# Binding a loop-rich surface on an RlpA-like protein

How does a small helical protein grip a surface made mostly of loops? The site on this target, an RlpA-like protein double-psi beta-barrel domain-containing protein from Xylariales, mixed exposed backbone with hydrophobic and charged side chains. A partner had to fit that uneven surface and compensate for the water it displaced from polar groups.

Target sequence: MAPITKTLLLLAAAAARQALAYSGDMTYYAPGLGACGKWNTEADHIVALSPAEYGYDANPNNAKVCGRTINIHYNGQTASATVVDRCQGCASGSIDVSPAVFRSLAPLDKGRVKVTWGYTGANAVRVEDLGAGEIRLKLVEEVNEEYTNFQNATEGEL

Starting 88-residue minibinder: MSLYEELVELAKKGDQSAEAREKLREKAKTEEGKKEVKEALKKAAEEYKKNPDSPGGRFYMQNSRGFDDMSDEMLDQLVKQYEEAAKQ

Backbone model:
Amino acid sequence: MAPITKTLLLLAAAAARQALAYSGDMTYYAPGLGACGKWNTEADHIVALSPAEYGYDANPNNAKVCGRTINIHYNGQTASATVVDRCQGCASGSIDVSPAVFRSLAPLDKGRVKVTWGYTGANAVRVEDLGAGEIRLKLVEEVNEEYTNFQNATEGEL
Amino acid sequence: MSLYEELVELAKKGDQSAEAREKLREKAKTEEGKKEVKEALKKAAEEYKKNPDSPGGRFYMQNSRGFDDMSDEMLDQLVKQYEEAAKQ
Repeated sequence: MAPITKTLLLLAAAAARQALAYSGDMTYYAPGLGACGKWNTEADHIVALSPAEYGYDANPNNAKVCGRTINIHYNGQTASATVVDRCQGCASGSIDVSPAVFRSLAPLDKGRVKVTWGYTGANAVRVEDLGAGEIRLKLVEEVNEEYTNFQNATEGEL
Repeated sequence: MSLYEELVELAKKGDQSAEAREKLREKAKTEEGKKEVKEALKKAAEEYKKNPDSPGGRFYMQNSRGFDDMSDEMLDQLVKQYEEAAKQ
């Protein structure tokens, strides 16, 4: 019988991965001027996030996610993309990418595939020990380099 | 035919926001074209408020790029972004 401590660590690791990873549909679109205020082409490796992840700044160029990089995982393959846009019709967790990103993961004629994704290097989970066998997981963008390196190694190896 | 009318015709075909955005970028290369772009976006924003599913409303949604309220300041910002894109 595994010690209860080992079981809690396995559950915490699984929860931490889910807190850093999003899941949803991936589709593609023909880029142009994006919500971040820059022009992109279909050959650029870029992504549009749902309103839930992008936010609703009055001037969308000011969204904190603009310029951040995500890793997208599909069928054992990984692609990187830069956040440049808001996908008005995307549900939370779903993303709309350039054709270059989509075709690096799946044939374009699939149109829509299920993916997981997360930010590179910036979003790490801080584990706080609350005592009495209780832990709290926090997603922090300012987490020190140690947490960031751990998450990058885990997500980048697929 | 005005720029707005051209863009509405594209939207009626079930278009292709990429073609509309390219047309806006090309127009933004000149001062007169920037005025046309501003006028087209302003009219589209007005149509969106009246009926988001109209051709002008759909054009606005496809091309507002996250500007949910098209005040004059935001409209000027968006026109400037098309001008900057035209320099690429």

All structures and changes in binding described here were computed, not measured. Each edit was made to the binder and judged against the best design so far.

## 1. p.Gln81Asp

Binder Gln81, in helix 5, lay against target Leu33 and hydrogen-bonded to target Asn61. Aspartate gave a large predicted gain and was carried forward. It kept both contacts and added target Gly37, suggesting that a shorter, charged side chain fitted more snugly.

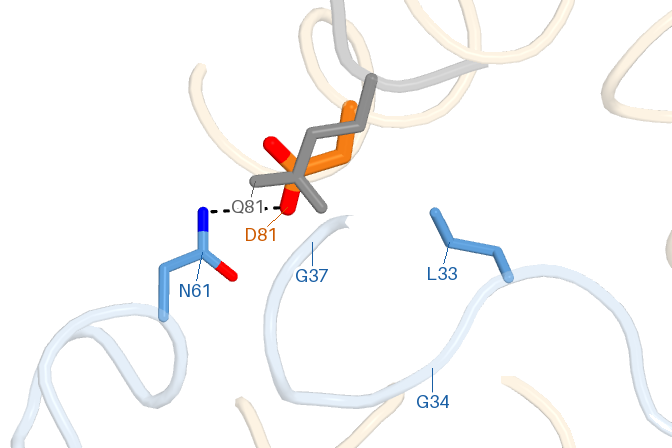
Binder edit p.Gln81Asp, with the old side chain gray, the new one orange, and target Leu33, Gly34, Gly37 and Asn61 blue. In every panel, a dashed line is a polar contact in that particular model; a bond that most other predictions lack is treated as absent in the text.

## 2. p.Arg65Val

Arg65, in a binder loop, formed a salt bridge with target Asp85 and met target Leu33 through packing and a backbone hydrogen bond. Valine was expected to hurt greatly. No reliable pose emerged, probably because valine lacked the reach and charge for those polar interactions.

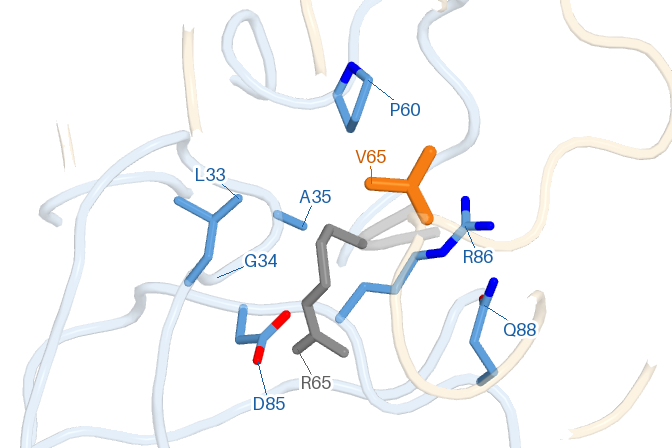
Binder edit p.Arg65Val overlaid on the earlier pose, near target Leu33, Asp85 and Arg86.

## 3. p.Tyr82Trp

Binder Tyr82, in helix 5, rested on target Leu33 and Trp39. Tryptophan brought a large predicted loss. The binder could not be placed with confidence, perhaps because the double ring was too bulky for the space.

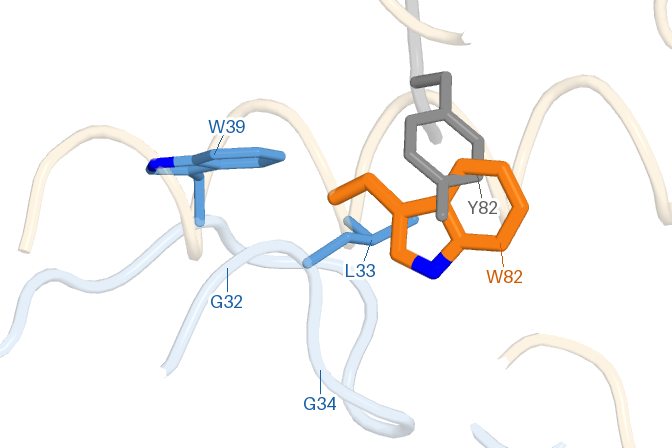
Binder edit p.Tyr82Trp overlaid on the earlier pose, beside target Leu33 and Trp39.

## 4. p.Asp68Ala

The binder's loop residue Asp68 made a salt bridge with target Arg86. Alanine was predicted to be harmful. It held no steady contact, while binder Arg65 traded its bonds to target Leu33 and Asp85 for contacts with target Gly34 and Ala35. One charge pair may therefore have helped position the other.

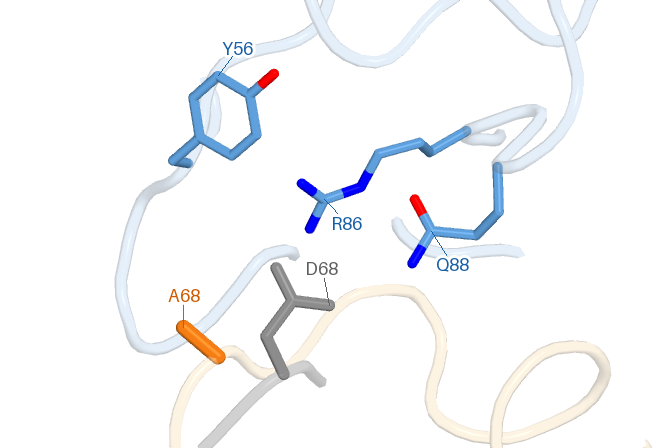
Binder edit p.Asp68Ala with target Tyr56, Arg86 and Gln88.

## 5. p.Ala85Ile

Binder Ala85, in helix 5, sat against target Trp39. Isoleucine was predicted to be very harmful. The modelled pose became uncertain, suggesting that a branched side chain could not fit where a methyl group had.

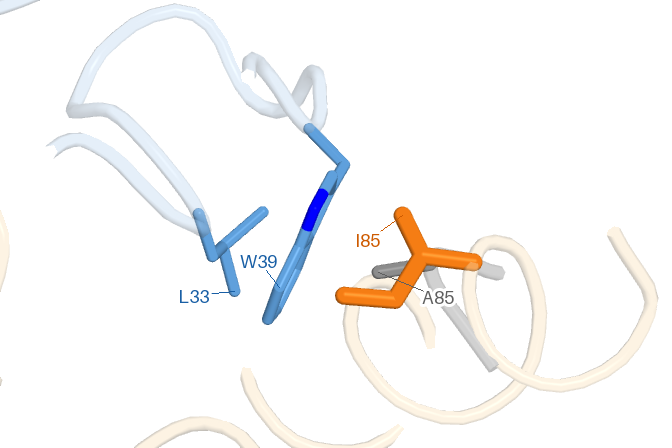
Binder edit p.Ala85Ile with target Leu33 and Trp39.

## 6. p.Gly66Arg

Gly66, in the binder loop, only grazed target Ala35, Asp57, Pro60, Arg86 and Gln88. Arginine produced a large predicted loss. It did pack against target Ala35 and Pro60 and hydrogen-bond to target Asn61 and the Gly34 backbone. However, binder Arg65 lost its hydrogen bond to target Leu33 while gaining contact with target Tyr29. The added contacts may have come at the cost of distorting the loop.

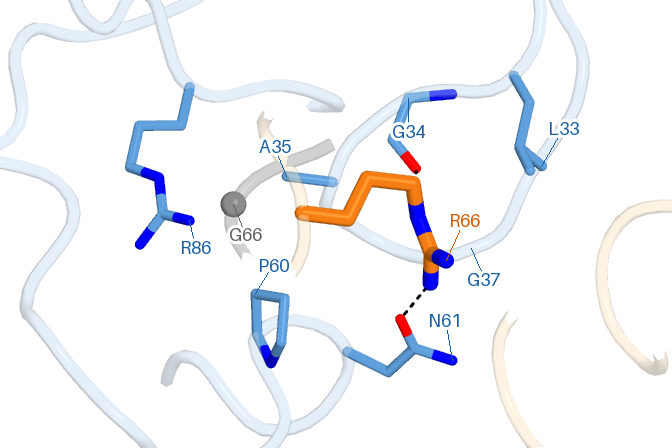
Binder edit p.Gly66Arg with target Gly34, Ala35, Pro60 and Asn61.

## 7. p.Gly66Ser

The same binder glycine, with its glancing contacts, became serine. This edit was expected to hurt. Serine only brushed target Arg86, and binder Arg65 gained a backbone hydrogen bond to that residue but lost its bonds to target Leu33 and Asp85. With both replacements unfavorable, the loop probably needed glycine's minimal size or backbone freedom.

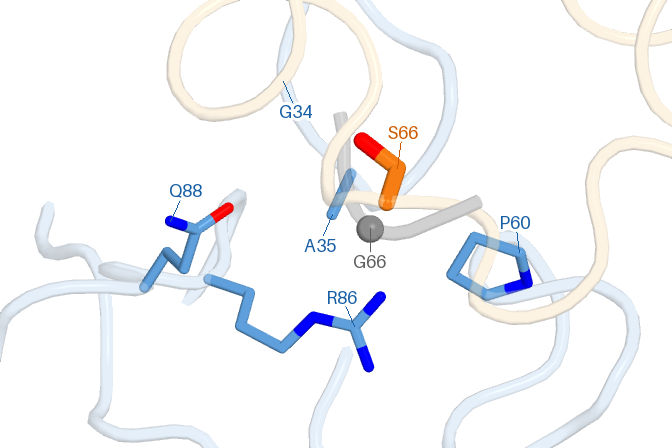
Binder edit p.Gly66Ser with target Ala35, Pro60 and Arg86.

## 8. p.Asp81Tyr

Binder Asp81 touched target Leu33 and Gly37 and hydrogen-bonded to target Asn61. The predicted loss with tyrosine was large. No dependable pose remained, consistent with a tight spot suited to a short hydrogen-bond acceptor.

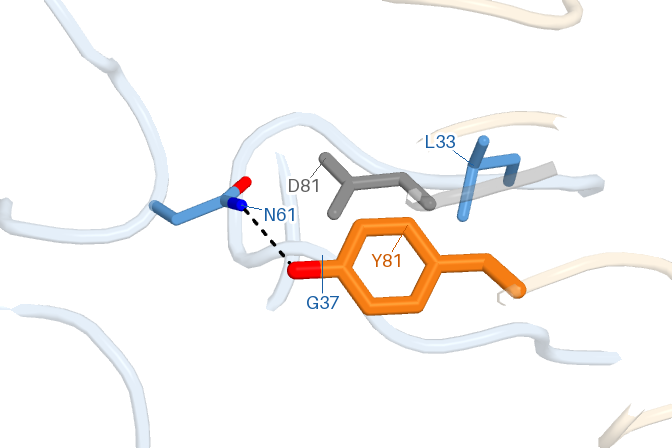
Binder edit p.Asp81Tyr with target Leu33, Gly37 and Asn61.

## 9. p.Arg25Val

Binder Arg25, in helix 2, leaned on target Trp39. Valine was expected to hurt badly. The arrangement of the complex became uncertain. Arginine's long chain and flat, charged tip can cover an aromatic ring, which valine probably could not do.

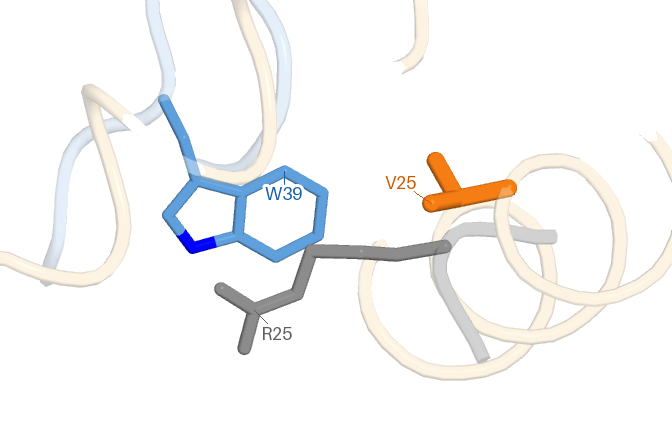
Binder edit p.Arg25Val overlaid on the earlier pose, beside target Trp39.

## 10. p.Leu78Arg

Binder Leu78, in helix 5, scarcely reached target Leu33. Arginine was predicted to be helpful and joined Asp81 in the best design so far. It packed against target Leu33 and hydrogen-bonded to the backbone of target Leu33 and Gly34. Binder Arg65 exchanged its hydrogen bond to target Leu33 for packing against target Ala35, and binder Phe67 left target Asn59. Supplying donors to exposed backbone carbonyls likely outweighed the lost contacts.

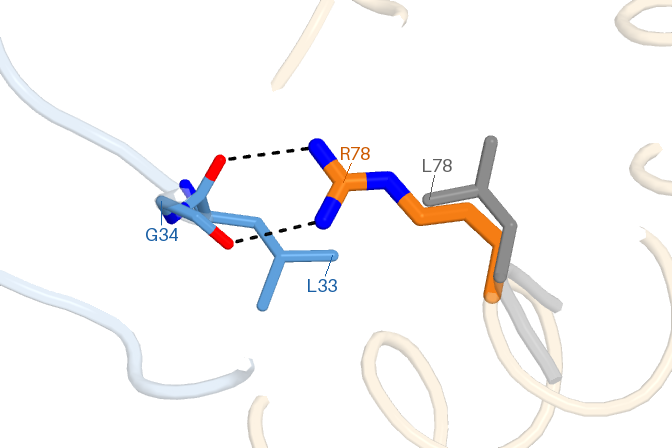
Binder edit p.Leu78Arg with target Leu33 and Gly34.

## 11. p.Arg25Asn

Binder Arg25, still against target Trp39, became asparagine. The result was a predicted loss. Asparagine kept contact with the ring, although binder Tyr82 lost it. Together with the valine result, this suggested that arginine's length or positive charge suited the tryptophan.

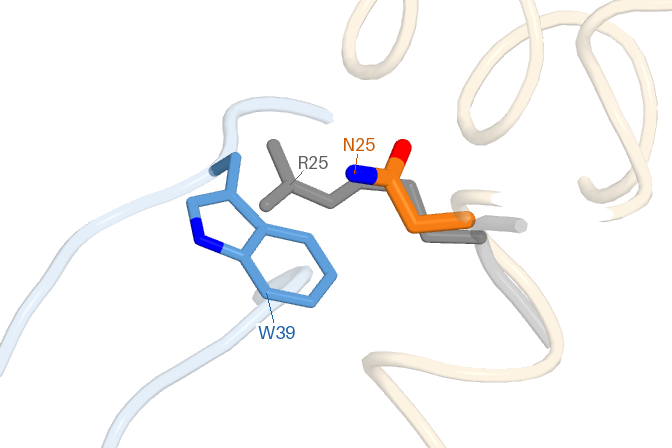
Binder edit p.Arg25Asn with target Trp39.

## 12. p.Gln77Glu

Binder Gln77, in helix 5, lightly touched target Asn59 and Asn61. Glutamate was predicted to be harmless but offered no clear advantage, so glutamine stayed. The new side chain just brushed target Asn59, binder Phe67 regained that residue, and binder Tyr82 left target Trp39. This position seemed peripheral enough to tolerate a charge.

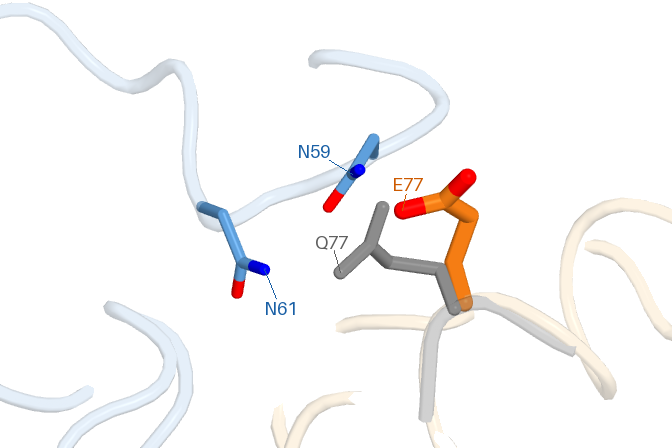
Binder edit p.Gln77Glu with target Asn59 and Asn61.

## 13. p.Arg21Asn

Binder Arg21, in helix 2, hydrogen-bonded to the backbone of target Ala30 and lay against target Gly32 and Trp39. Asparagine was expected to help and was kept alongside Arg78 and Asp81. It preserved the packing but dropped the hydrogen bond, and binder Tyr82 lost contact with target Trp39. These contacts did not explain the gain.

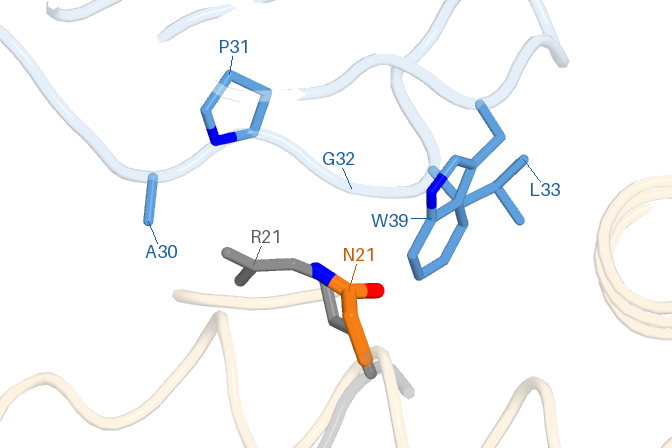
Binder edit p.Arg21Asn with target Ala30, Gly32 and Trp39.

## 14. p.Arg78Leu

Binder Arg78, which engaged the backbone of target Leu33 and Gly34, returned to leucine. The reversal was predicted to be harmful. Leucine hardly met target Leu33. Binder Arg65 shifted onto target Leu33 and away from target Ala35 and Asp85, binder Met61 left target Gln88, and binder Phe67 regained target Asn59. This supported the inference that arginine's backbone hydrogen bonds mattered.

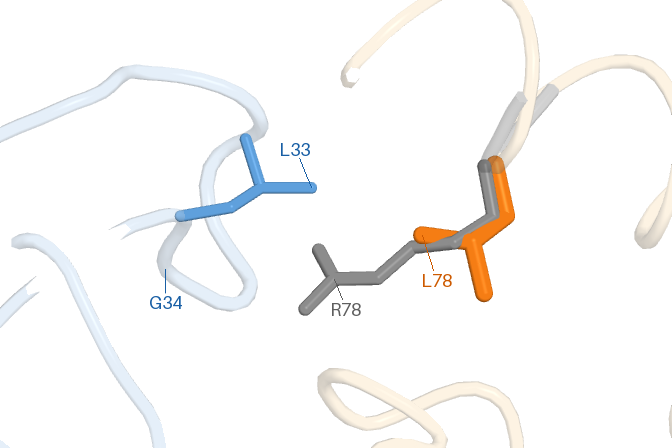
Binder edit p.Arg78Leu with target Leu33 and Gly34.

## 15. p.Tyr82Ile

Binder Tyr82 now packed only against target Leu33. Isoleucine led to a large predicted loss. It still touched that leucine, while binder Gln77 went from hydrogen-bonding with target Asn59 to simply packing against it. Such modest changes hardly explained the size of the loss, but the tryptophan and isoleucine results both pointed to a need for tyrosine's particular shape.

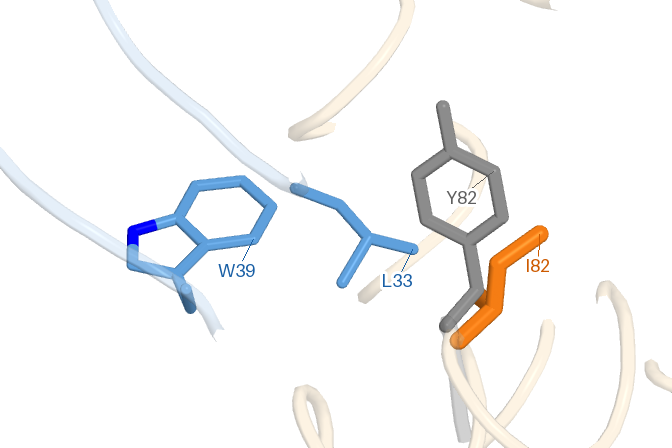
Binder edit p.Tyr82Ile with target Leu33 and Trp39.

## 16. p.Met74Glu

Binder Met74, in helix 5, rested on target Asn59. Glutamate was expected to hurt. It only skimmed target Ala58, while binder Gln77 gained packing against target Asn59. A carboxylate, which is costly to strip of water, was probably a poor substitute for methionine's flexible nonpolar surface.

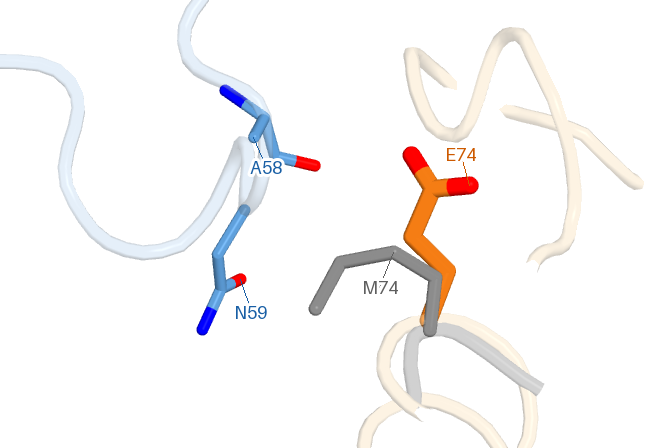
Binder edit p.Met74Glu with target Ala58 and Asn59.

## 17. p.Ala85Arg

Binder Ala85, lying against target Trp39, became arginine. A large predicted loss followed. Arginine still touched the ring and binder Tyr82 regained it, so the contacts alone gave no explanation. As with isoleucine, extra bulk may have hindered the close approach of helix 5.

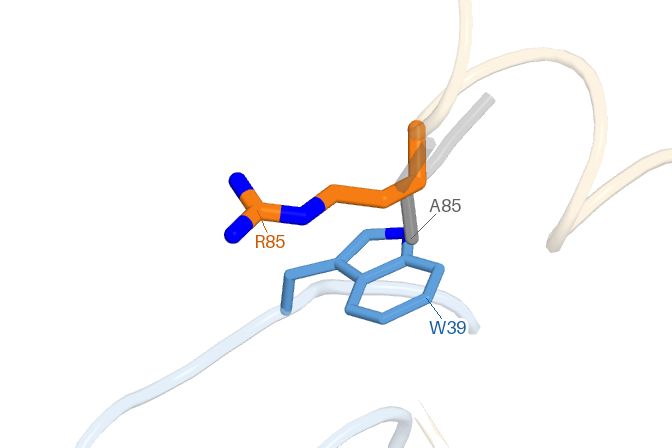
Binder edit p.Ala85Arg with target Trp39.

## What this target wants from a binder

The best design overall carried p.Arg21Asn + p.Leu78Arg + p.Gln81Asp, with a confidently modelled interface and a large predicted gain over the start.

Final sequence: MSLYEELVELAKKGDQSAEANEKLREKAKTEEGKKEVKEALKKAAEEYKKNPDSPGGRFYMQNSRGFDDMSDEMLDQRVKDYEEAAKQ

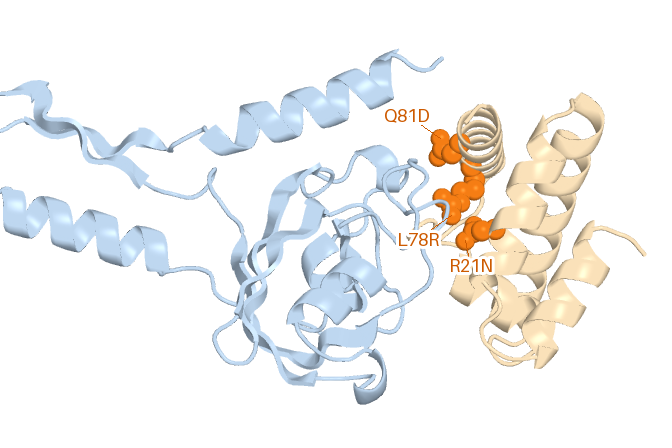
The final complex, with the target pale blue, the binder pale orange, and side chains that differ from the start as orange spheres.

Around target Leu33, the predictions favored a helix 5 with arginine at 78 to donate hydrogen bonds to the target backbone, a compact aspartate at 81 to meet target Asn61, and tyrosine at 82 for packing. Around target Trp39, they favored a long arginine at binder position 25, a small alanine at 85, and asparagine over arginine at 21.

In the binder loop, they favored Arg65 and Asp68 opposite target Asp85 and Arg86, with glycine retained at 66. Near target Asn59, methionine was preferred at binder position 74, while 77 accepted glutamine or glutamate. Binder Glu22, Met61 and Phe67 also made contact but were not varied.

The predictions argued against adding bulk at binder positions 66, 81 or 85, reshaping 82, shortening 25 or 78, placing an acid at 74, or removing the loop's charged partners. Extra contacts alone did not ensure better predicted binding.